# Side-chain swaps in a nanobody designed against TFB5

The target is general transcription and DNA repair factor IIH subunit TFB5, from Heterotrichida.

Target sequence: MVKKSEGIFICCDEPIKQYLRYLDQNHKFIIRDLGEGQLFIRQDAIKSVKEWVEEYLDQQTFRKPESANNFTN

Starting nanobody sequence: QVQLVQSGGGLVQAGGSLRLSCAASVRISSLLNMGWYRQAPGKQRELVADIFIGGLIIYADSGKGRFTISRDNAKNTVYLQMNRLKPEDTAVYYCHARERGRGPERAWGQGTQVTVSS

The predicted pose of the binder on its target:
Amino acid sequence: MVKKSEGIFICCDEPIKQYLRYLDQNHKFIIRDLGEGQLFIRQDAIKSVKEWVEEYLDQQTFRKPESANNFTN
Amino acid sequence: QVQLVQSGGGLVQAGGSLRLSCAASVRISSLLNMGWYRQAPGKQRELVADIFIGGLIIYADSGKGRFTISRDNAKNTVYLQMNRLKPEDTAVYYCHARERGRGPERAWGQGTQVTVSS
Repeated sequence: MVKKSEGIFICCDEPIKQYLRYLDQNHKFIIRDLGEGQLFIRQDAIKSVKEWVEEYLDQQTFRKPESANNFTN
Repeated sequence: QVQLVQSGGGLVQAGGSLRLSCAASVRISSLLNMGWYRQAPGKQRELVADIFIGGLIIYADSGKGRFTISRDNAKNTVYLQMNRLKPEDTAVYYCHARERGRGPERAWGQGTQVTVSS
């Protein structure tokens, strides 16, 4: 049982929230789903969440050229 | 080398509001994240709020519901709106930013004093 407010609030758009909820199935870092693109997560998970979001965005062609069907990176 | 210039801050009575600003020398849409930490005398610097690429926003519990972080890409500026200020919010507030793909090193602003009197 989580005893106190040792956590971090996250606001994000729905694709990122969906990705984080998927990861939560194994990593168990979400304390509470607050609705409307908001999560309350364990404070010790913030570094991991930042890294996961960065990796997710790198794969979304954040910097890719306009051609292609990609996955050549 | 991201340079960060802070403005805002000052002395305010409890219950009051302040807005901090932090302007970056580069387009903030290209940064990995940008936000604020604060440090009270004798304490470690602590997170207040942070905006990451993709629009991910993080708030520490201490200011949730009272503090709002936002950005204006056209002005390369991030804001921290602080409402219903309490004496325990008294601290030096530091803006920070990281460039994407540049490792863990952060750029820091010069710091601005926020003093909340009761």

Every structure and binding effect described here is predicted by computation, not measured.

## Round 1: Ser29Tyr+Leu32Ser

With Ser29Tyr+Leu32Ser in CDR1, predicted affinity falls sharply relative to the parent, meaning the best design so far. In the parent, Leu32 rests against target Glu54, while Ser29 has no consistent partner. The variant cannot be placed reliably on the target, so lost leucine packing is only a possible cause. The starting design is retained.

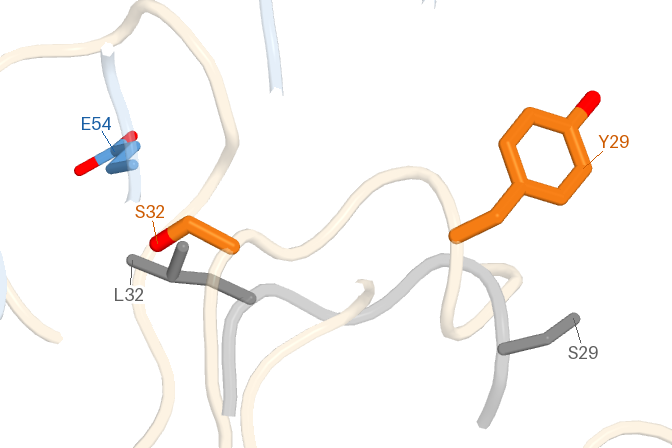
Ser29Tyr+Leu32Ser is shown with target Glu54, with old side chains in gray, new ones in orange and the target in blue. These views use one predicted model apiece and draw its polar contacts as dashes; only those that persist from model to model count as bonds in the text.

## Round 2: Asp50Glu+Gly54Ala

The CDR2 pair Asp50Glu+Gly54Ala is predicted to be neutral and is not kept. The longer Glu50 preserves the salt bridge to target Lys50 but lies near the like-charged target Glu54. Ala54 packs against target Leu57, which glycine only grazed. The pose shifts, and gains and losses may cancel.

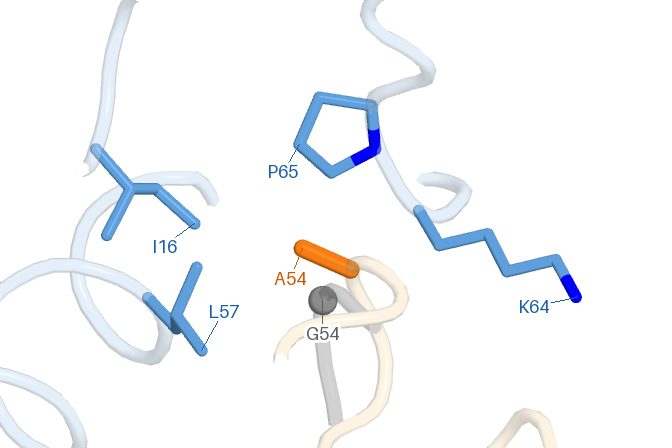
Gly54Ala is shown with target Ile16, Leu57, Lys64 and Pro65.

## Round 3: Gly54Ile

Gly54Ile leaves predicted affinity about level, and the parent stands. The branched side chain reaches a hydrophobic patch formed by target Ile16, Val53 and Leu57. Although the chemistry matches, this extra packing brings no evident advantage over glycine.

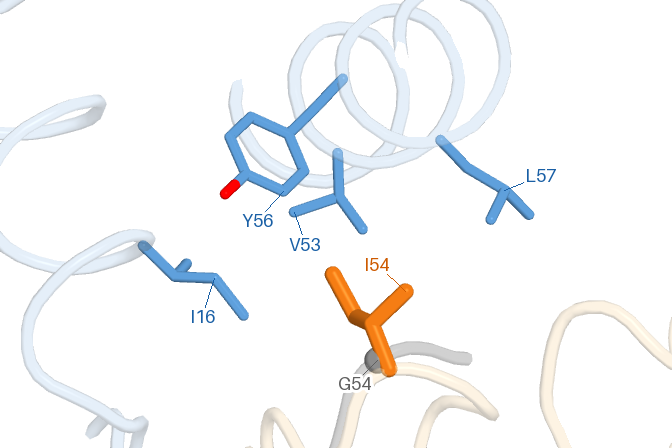
Gly54Ile appears with target Ile16, Val53, Tyr56 and Leu57.

## Round 4: Leu32Ile+Arg100Gln

Leu32Ile+Arg100Gln roughly matches the parent in silico and is set aside. Ile32 still touches target Glu54 and adds Leu57 and Asp58. In CDR3, Gln100 trades a salt bridge with target Asp58 for hydrogen bonds to the target backbone at Leu57 and Gln60. The binder also moves, losing its CDR2 backbone bonds to target Phe9 and Cys11, which may offset the new contacts.

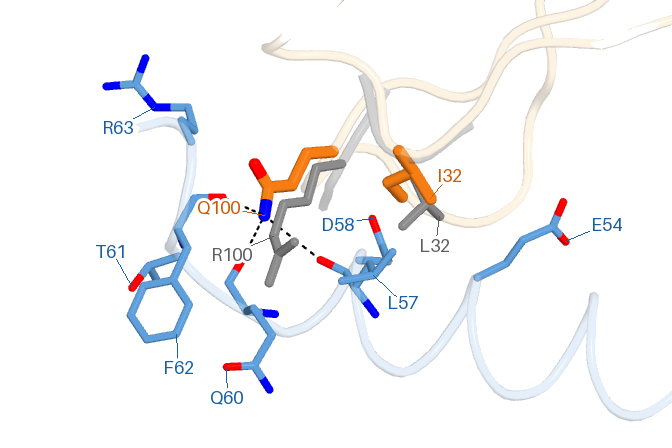
Leu32Ile+Arg100Gln is drawn near target Glu54, Leu57, Asp58 and Gln60, with the old binder overlaid on the new pose.

## Round 5: Leu56Glu+Tyr59Lys

Predicted binding is weaker with Leu56Glu+Tyr59Lys in CDR2. Leu56 lies against target Ile10, Cys12 and Val53; in a shifted pose, Glu56 meets target Cys12 and Ile16 and approaches Asp13. A carboxylate probably suits this nonpolar surface and its acidic neighbor poorly. Lys59 keeps the backbone bond to target Phe9 but loses packing on Cys11, so either swap could contribute.

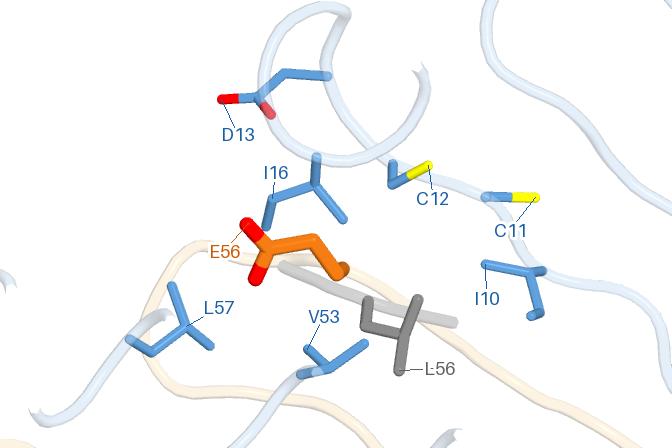
Leu56Glu is shown among target Ile10, Cys12, Asp13, Ile16 and Val53.

## Round 6: Phe52Gln+Tyr59Phe

Phe52Gln+Tyr59Phe, also in CDR2, underperforms in silico. Gln52 lies against target Lys50, as phenylalanine did. Phe59 retains the backbone bond to target Phe9 and packs against Phe9 and Ile10 instead of Cys11. Removing the aromatic ring at binder position 52 may be costly, but the contacts offer no clear explanation.

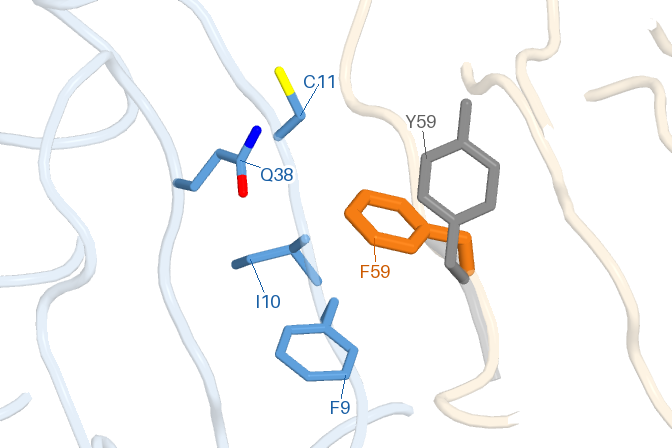
Tyr59Phe appears with target Phe9, Ile10, Cys11 and Gln38.

## Round 7: Phe52Tyr+Gly101Ala

With Phe52Tyr+Gly101Ala, predicted affinity rises, and this variant becomes the parent. The ring at binder position 52 leaves target Lys50 for Glu54 and Leu57 and, now bearing a hydroxyl, hydrogen-bonds to Glu54. In CDR3, where glycine only brushed target Glu54, Ala101 packs against Glu54 and Asp58 and bonds to Asp58 through its backbone.

Elsewhere, binder Tyr37 gains a hydrogen bond to target Lys50, and binder Ile53 and Leu56 reach target Thr61 and Ile16, respectively. Both swaps plausibly improve the fit along the target helix, and their contributions cannot be separated.

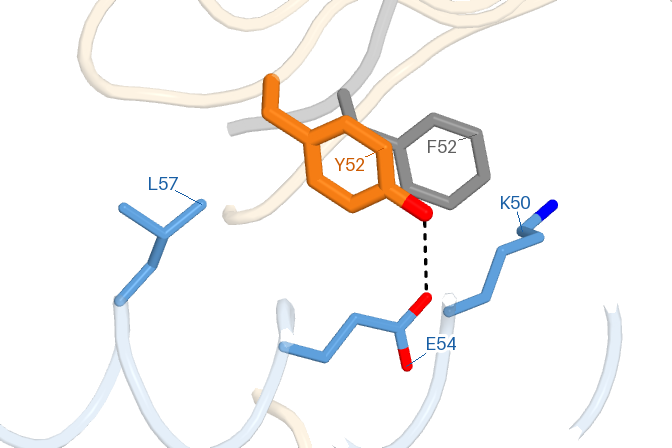
Phe52Tyr is shown with target Lys50, Glu54 and Leu57.

## Round 8: Arg98Leu+Ala101Gly

Arg98Leu+Ala101Gly in CDR3 is predicted to be neutral and is not carried forward. Leu98 replaces a salt bridge to target Glu54 with packing, while Gly101 loses alanine's packing but keeps the backbone bond to target Asp58. Binder Arg102 loses its bridge to target Glu55. A new bridge from binder Arg106 to target Glu54 may compensate.

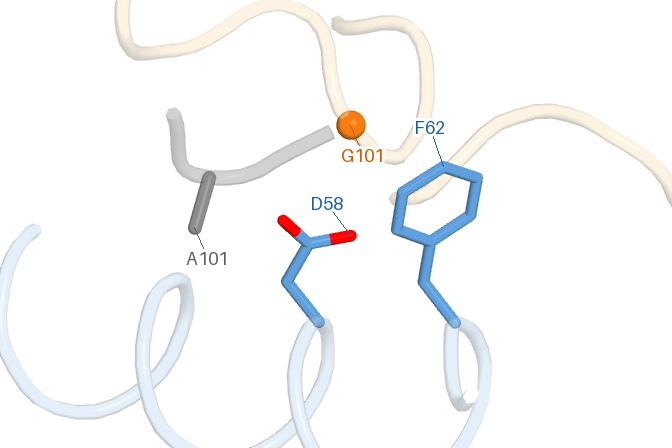
Ala101Gly is drawn near target Asp58 and Phe62, with the old binder overlaid on the new pose.

## Round 9: Ile53Tyr+Ala101Lys

Ile53Tyr+Ala101Lys makes predicted binding much weaker. In CDR2, Tyr53 contacts target Leu57 instead of Thr61. Lys101 only skims target Asp58 and Arg63, giving up alanine's packing and backbone bond, and binder Arg102 loses its salt bridge. Lysine may be too long for this site despite the nearby acids, although tyrosine could share the blame.

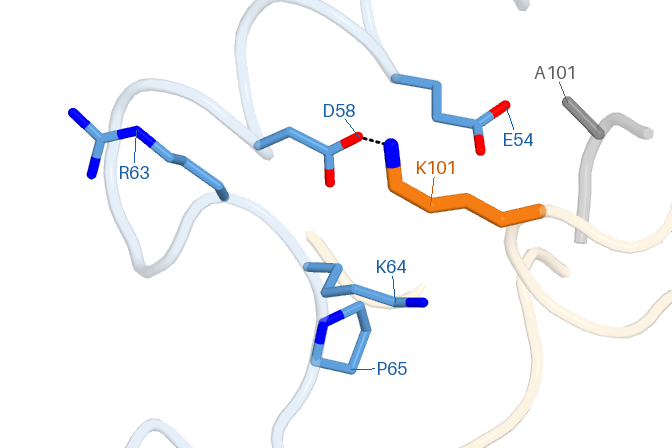
Ala101Lys appears near target Glu54, Asp58 and Arg63, with the old binder superimposed on the new pose.

## Round 10: Leu32Glu+Asp50Glu

Predicted affinity falls steeply with Leu32Glu+Asp50Glu. In this parent, Leu32 covers target Glu54, Leu57 and Asp58, whereas Glu32 touches only Glu54, placing like charges together. The pose shifts and binder Tyr52 loses its hydrogen bond. Because Glu50 keeps its bridge to target Lys50 and was tolerated in round 2, the acid at position 32 is the likelier cause.

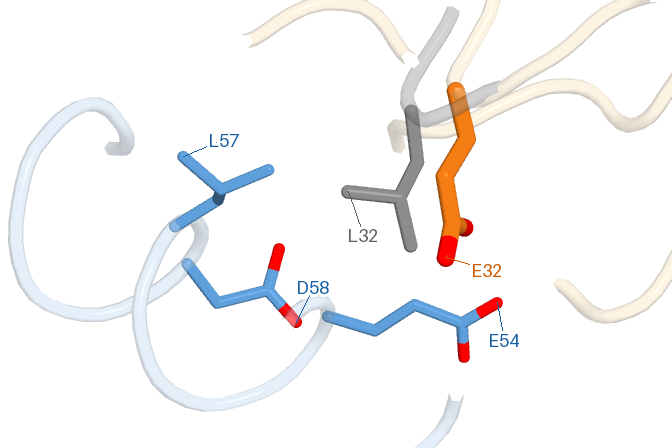
Leu32Glu is shown with target Glu54, Leu57 and Asp58.

## Round 11: Ala101Gly+Arg102Gly

Ala101Gly+Arg102Gly is predicted to be strongly deleterious. Neither glycine holds a lasting contact, so alanine's interactions with target Glu54 and Asp58 vanish along with arginine's bridge to target Glu55. Round 8 tolerated both Gly101 and the loss of that bridge. The difference may be that adjacent glycines loosen CDR3 enough to break its backbone bond to Asp58 as well.

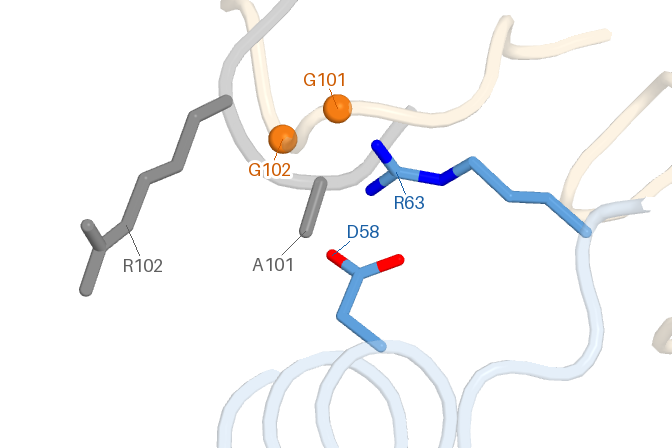
Ala101Gly+Arg102Gly is drawn near target Asp58 and Arg63, with the old binder overlaid on the new pose.

## Round 12: Tyr52Trp+Arg100Gly

Tyr52Trp+Arg100Gly underperforms the parent by a wide margin in silico. The larger Trp52 packs against target Lys50 and Glu54, without tyrosine's hydrogen bond or its contact with Leu57. Gly100 gives up packing on target Asp58, and the backbone bond of binder Ala101 moves from target Asp58 to Glu54. Either swap could disturb the fit against the helix.

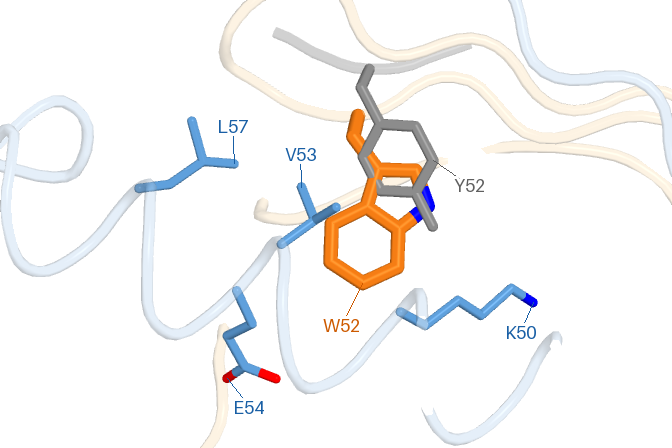
Tyr52Trp appears with target Lys50, Val53, Glu54 and Leu57.

## Round 13: Leu32Tyr

Leu32Tyr alone gives far weaker predicted binding. Tyr32 retains contact with target Glu54 but not Leu57 or Asp58. The effect spreads: binder Tyr37 and Asp50 lose their polar links to target Lys50, and binder Tyr52 loses its bond to target Glu54. The ring is probably too bulky for the space leucine occupies.

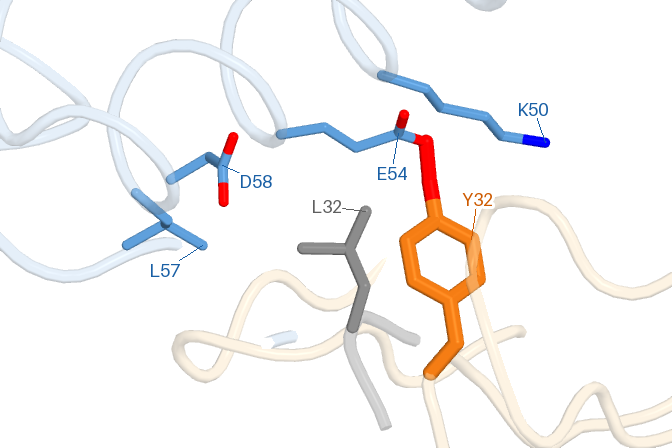
Leu32Tyr is shown with target Lys50, Glu54, Leu57 and Asp58.

## Round 14: Leu32Asn+Tyr52Phe

With Leu32Asn+Tyr52Phe, predicted affinity falls a long way. The polar Asn32 hardly reaches target Glu54 and loses leucine's packing. Phe52, lacking the hydroxyl that can bond to Glu54, returns to target Lys50, and the contacts that binder Tyr37, Ile53 and Leu56 gained in round 7 disappear. Both swaps plausibly contribute.

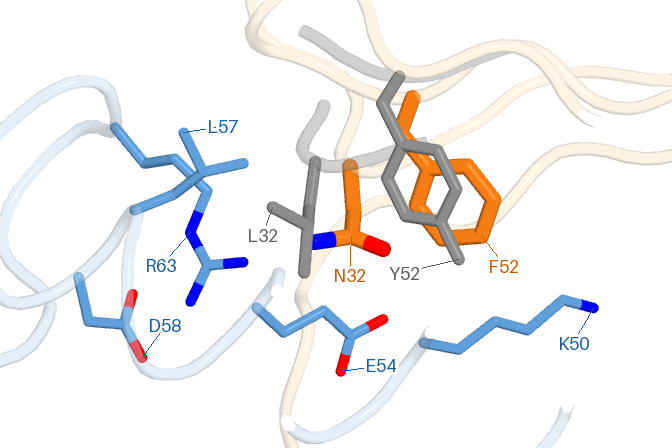
Leu32Asn+Tyr52Phe appears with target Lys50, Glu54, Leu57 and Asp58.

## Round 15: Asp50Asn

Asp50Asn is predicted to be deleterious. Asparagine is close to aspartate in size but uncharged, and the salt bridge to target Lys50 dwindles to a glancing contact. With no other swap involved, this suggests that the negative charge itself matters, consistent with the tolerance of glutamate in round 2.

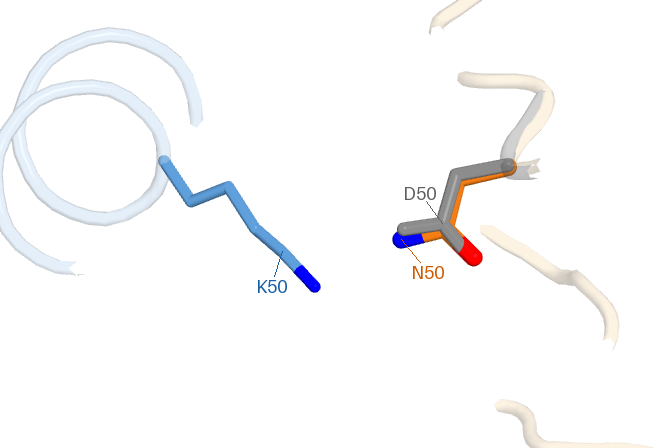
Asp50Asn is shown with target Lys50.

## Round 16: Ile53Arg+Arg100Gln

Predicted binding is much weaker for Ile53Arg+Arg100Gln. Arg53 makes only marginal contact where isoleucine packed against target Thr61, and Gln100 leaves target Asp58. Binder Ala101 and Arg102 also disengage from target Asp58 and Glu55. Gln100 was tolerated in round 4, which points toward Arg53, though that round had a different parent and partner swap.

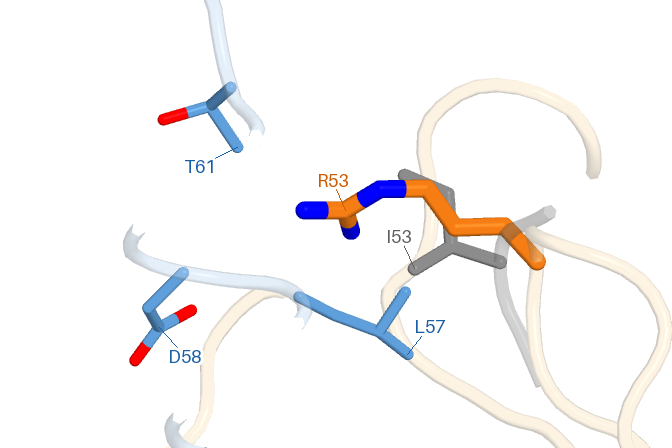
Ile53Arg is drawn with target Leu57, Asp58 and Thr61.

## Round 17: Tyr52Ile+Ala101Phe

Tyr52Ile+Ala101Phe underperforms heavily in silico. The Ile52 side chain cannot hydrogen-bond to target Glu54 and settles against Lys50, while Phe101 scarcely meets target Asp58. As with lysine, a large residue at binder position 101 makes less contact than alanine, suggesting limited room, although its effect is not isolated.

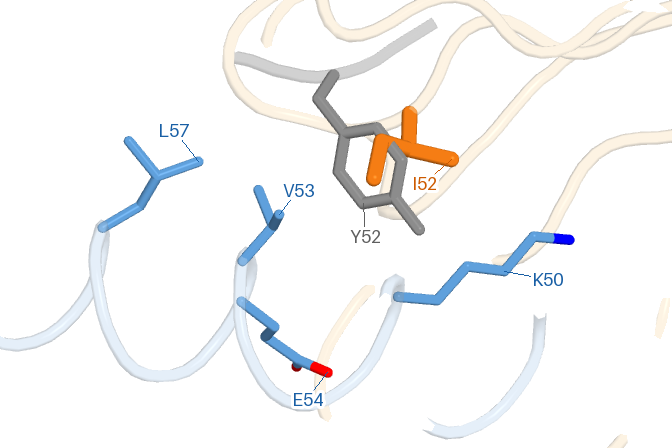
Tyr52Ile appears with target Lys50, Val53, Glu54 and Leu57.

## Round 18: Tyr59Ser

Tyr59Ser is predicted to be beneficial and joins the parent. Serine keeps the backbone hydrogen bond to target Phe9, an interaction that needs no aromatic ring. Binder Leu56 and Ile58 lose packing on target Ile10 and Ile46, respectively, so the contacts do not account for the improvement.

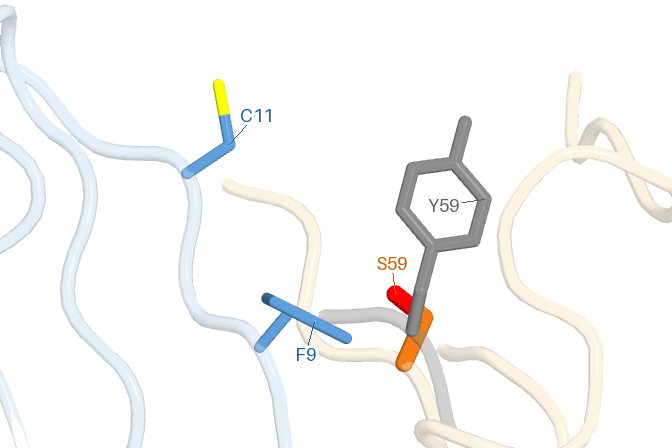
Tyr59Ser is shown with target Phe9 and Cys11.

## Round 19: Ile58Leu+Arg98Lys

Ile58Leu+Arg98Lys outperforms the parent in silico, and both swaps are kept. In CDR2, Ile58 only grazed the target, whereas Leu58 packs against target Ile10 and Lys50. Lys98 loses arginine's salt bridge to target Glu54 and finds no stable partner. Leucine's different branching may fit better between the target's strand and helix, but neither swap is tested alone.

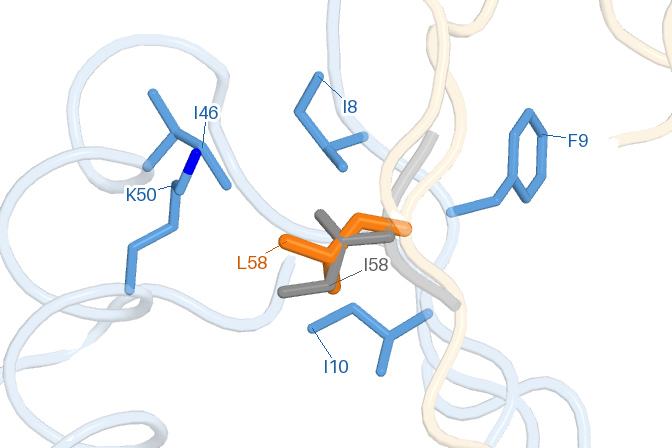
Ile58Leu is drawn among target Ile8, Phe9, Ile10, Ile46 and Lys50.

## Phe52Tyr+Ile58Leu+Tyr59Ser+Arg98Lys+Gly101Ala

The best design overall combines the swaps from rounds 7, 18 and 19. Its predicted binding is far stronger than that of the starting nanobody, and its interface is modelled with confidence.

Final sequence: QVQLVQSGGGLVQAGGSLRLSCAASVRISSLLNMGWYRQAPGKQRELVADIYIGGLILSADSGKGRFTISRDNAKNTVYLQMNRLKPEDTAVYYCHAKERARGPERAWGQGTQVTVSS

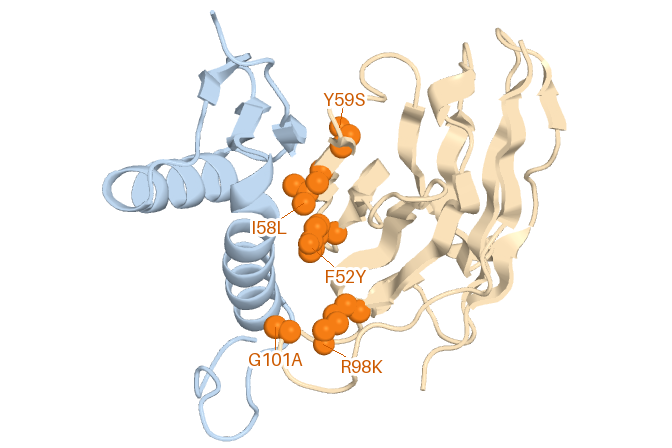
The final complex is shown with the target in pale blue, the binder in pale orange and side chains that differ from the start as orange spheres.

## What the predictions favor in a TFB5 binder

Along the target helix from Lys50 to Thr61, the predictions favor closely sized side chains with matching polar groups. Binder position 32 suits a medium aliphatic residue, and position 52 suits tyrosine, which both packs on and hydrogen-bonds to target Glu54. An acid at binder position 50 pairs with target Lys50, supported by framework Tyr37, while binder Ile53 covers target Thr61. In CDR3, a small residue at position 101 lets the backbone reach target Asp58, and the flanking arginines pair with target Asp58 and Glu55.

Along the target strand, binder positions 57, 59 and 61 form backbone bonds to target Cys11, Phe9 and Gly7. Serine is preferred to tyrosine at position 59, and leucines at 56 and 58 supply hydrophobic packing.

Single swaps argue against tyrosine at binder position 32 and against removing the charge at 50. With less certainty, paired swaps disfavor polar residues at 32, an acid at 56, replacement of Tyr52 or Ile53, bulk at 101, and glycines at both 101 and 102. Added contact alone, as at binder position 54, need not raise predicted affinity.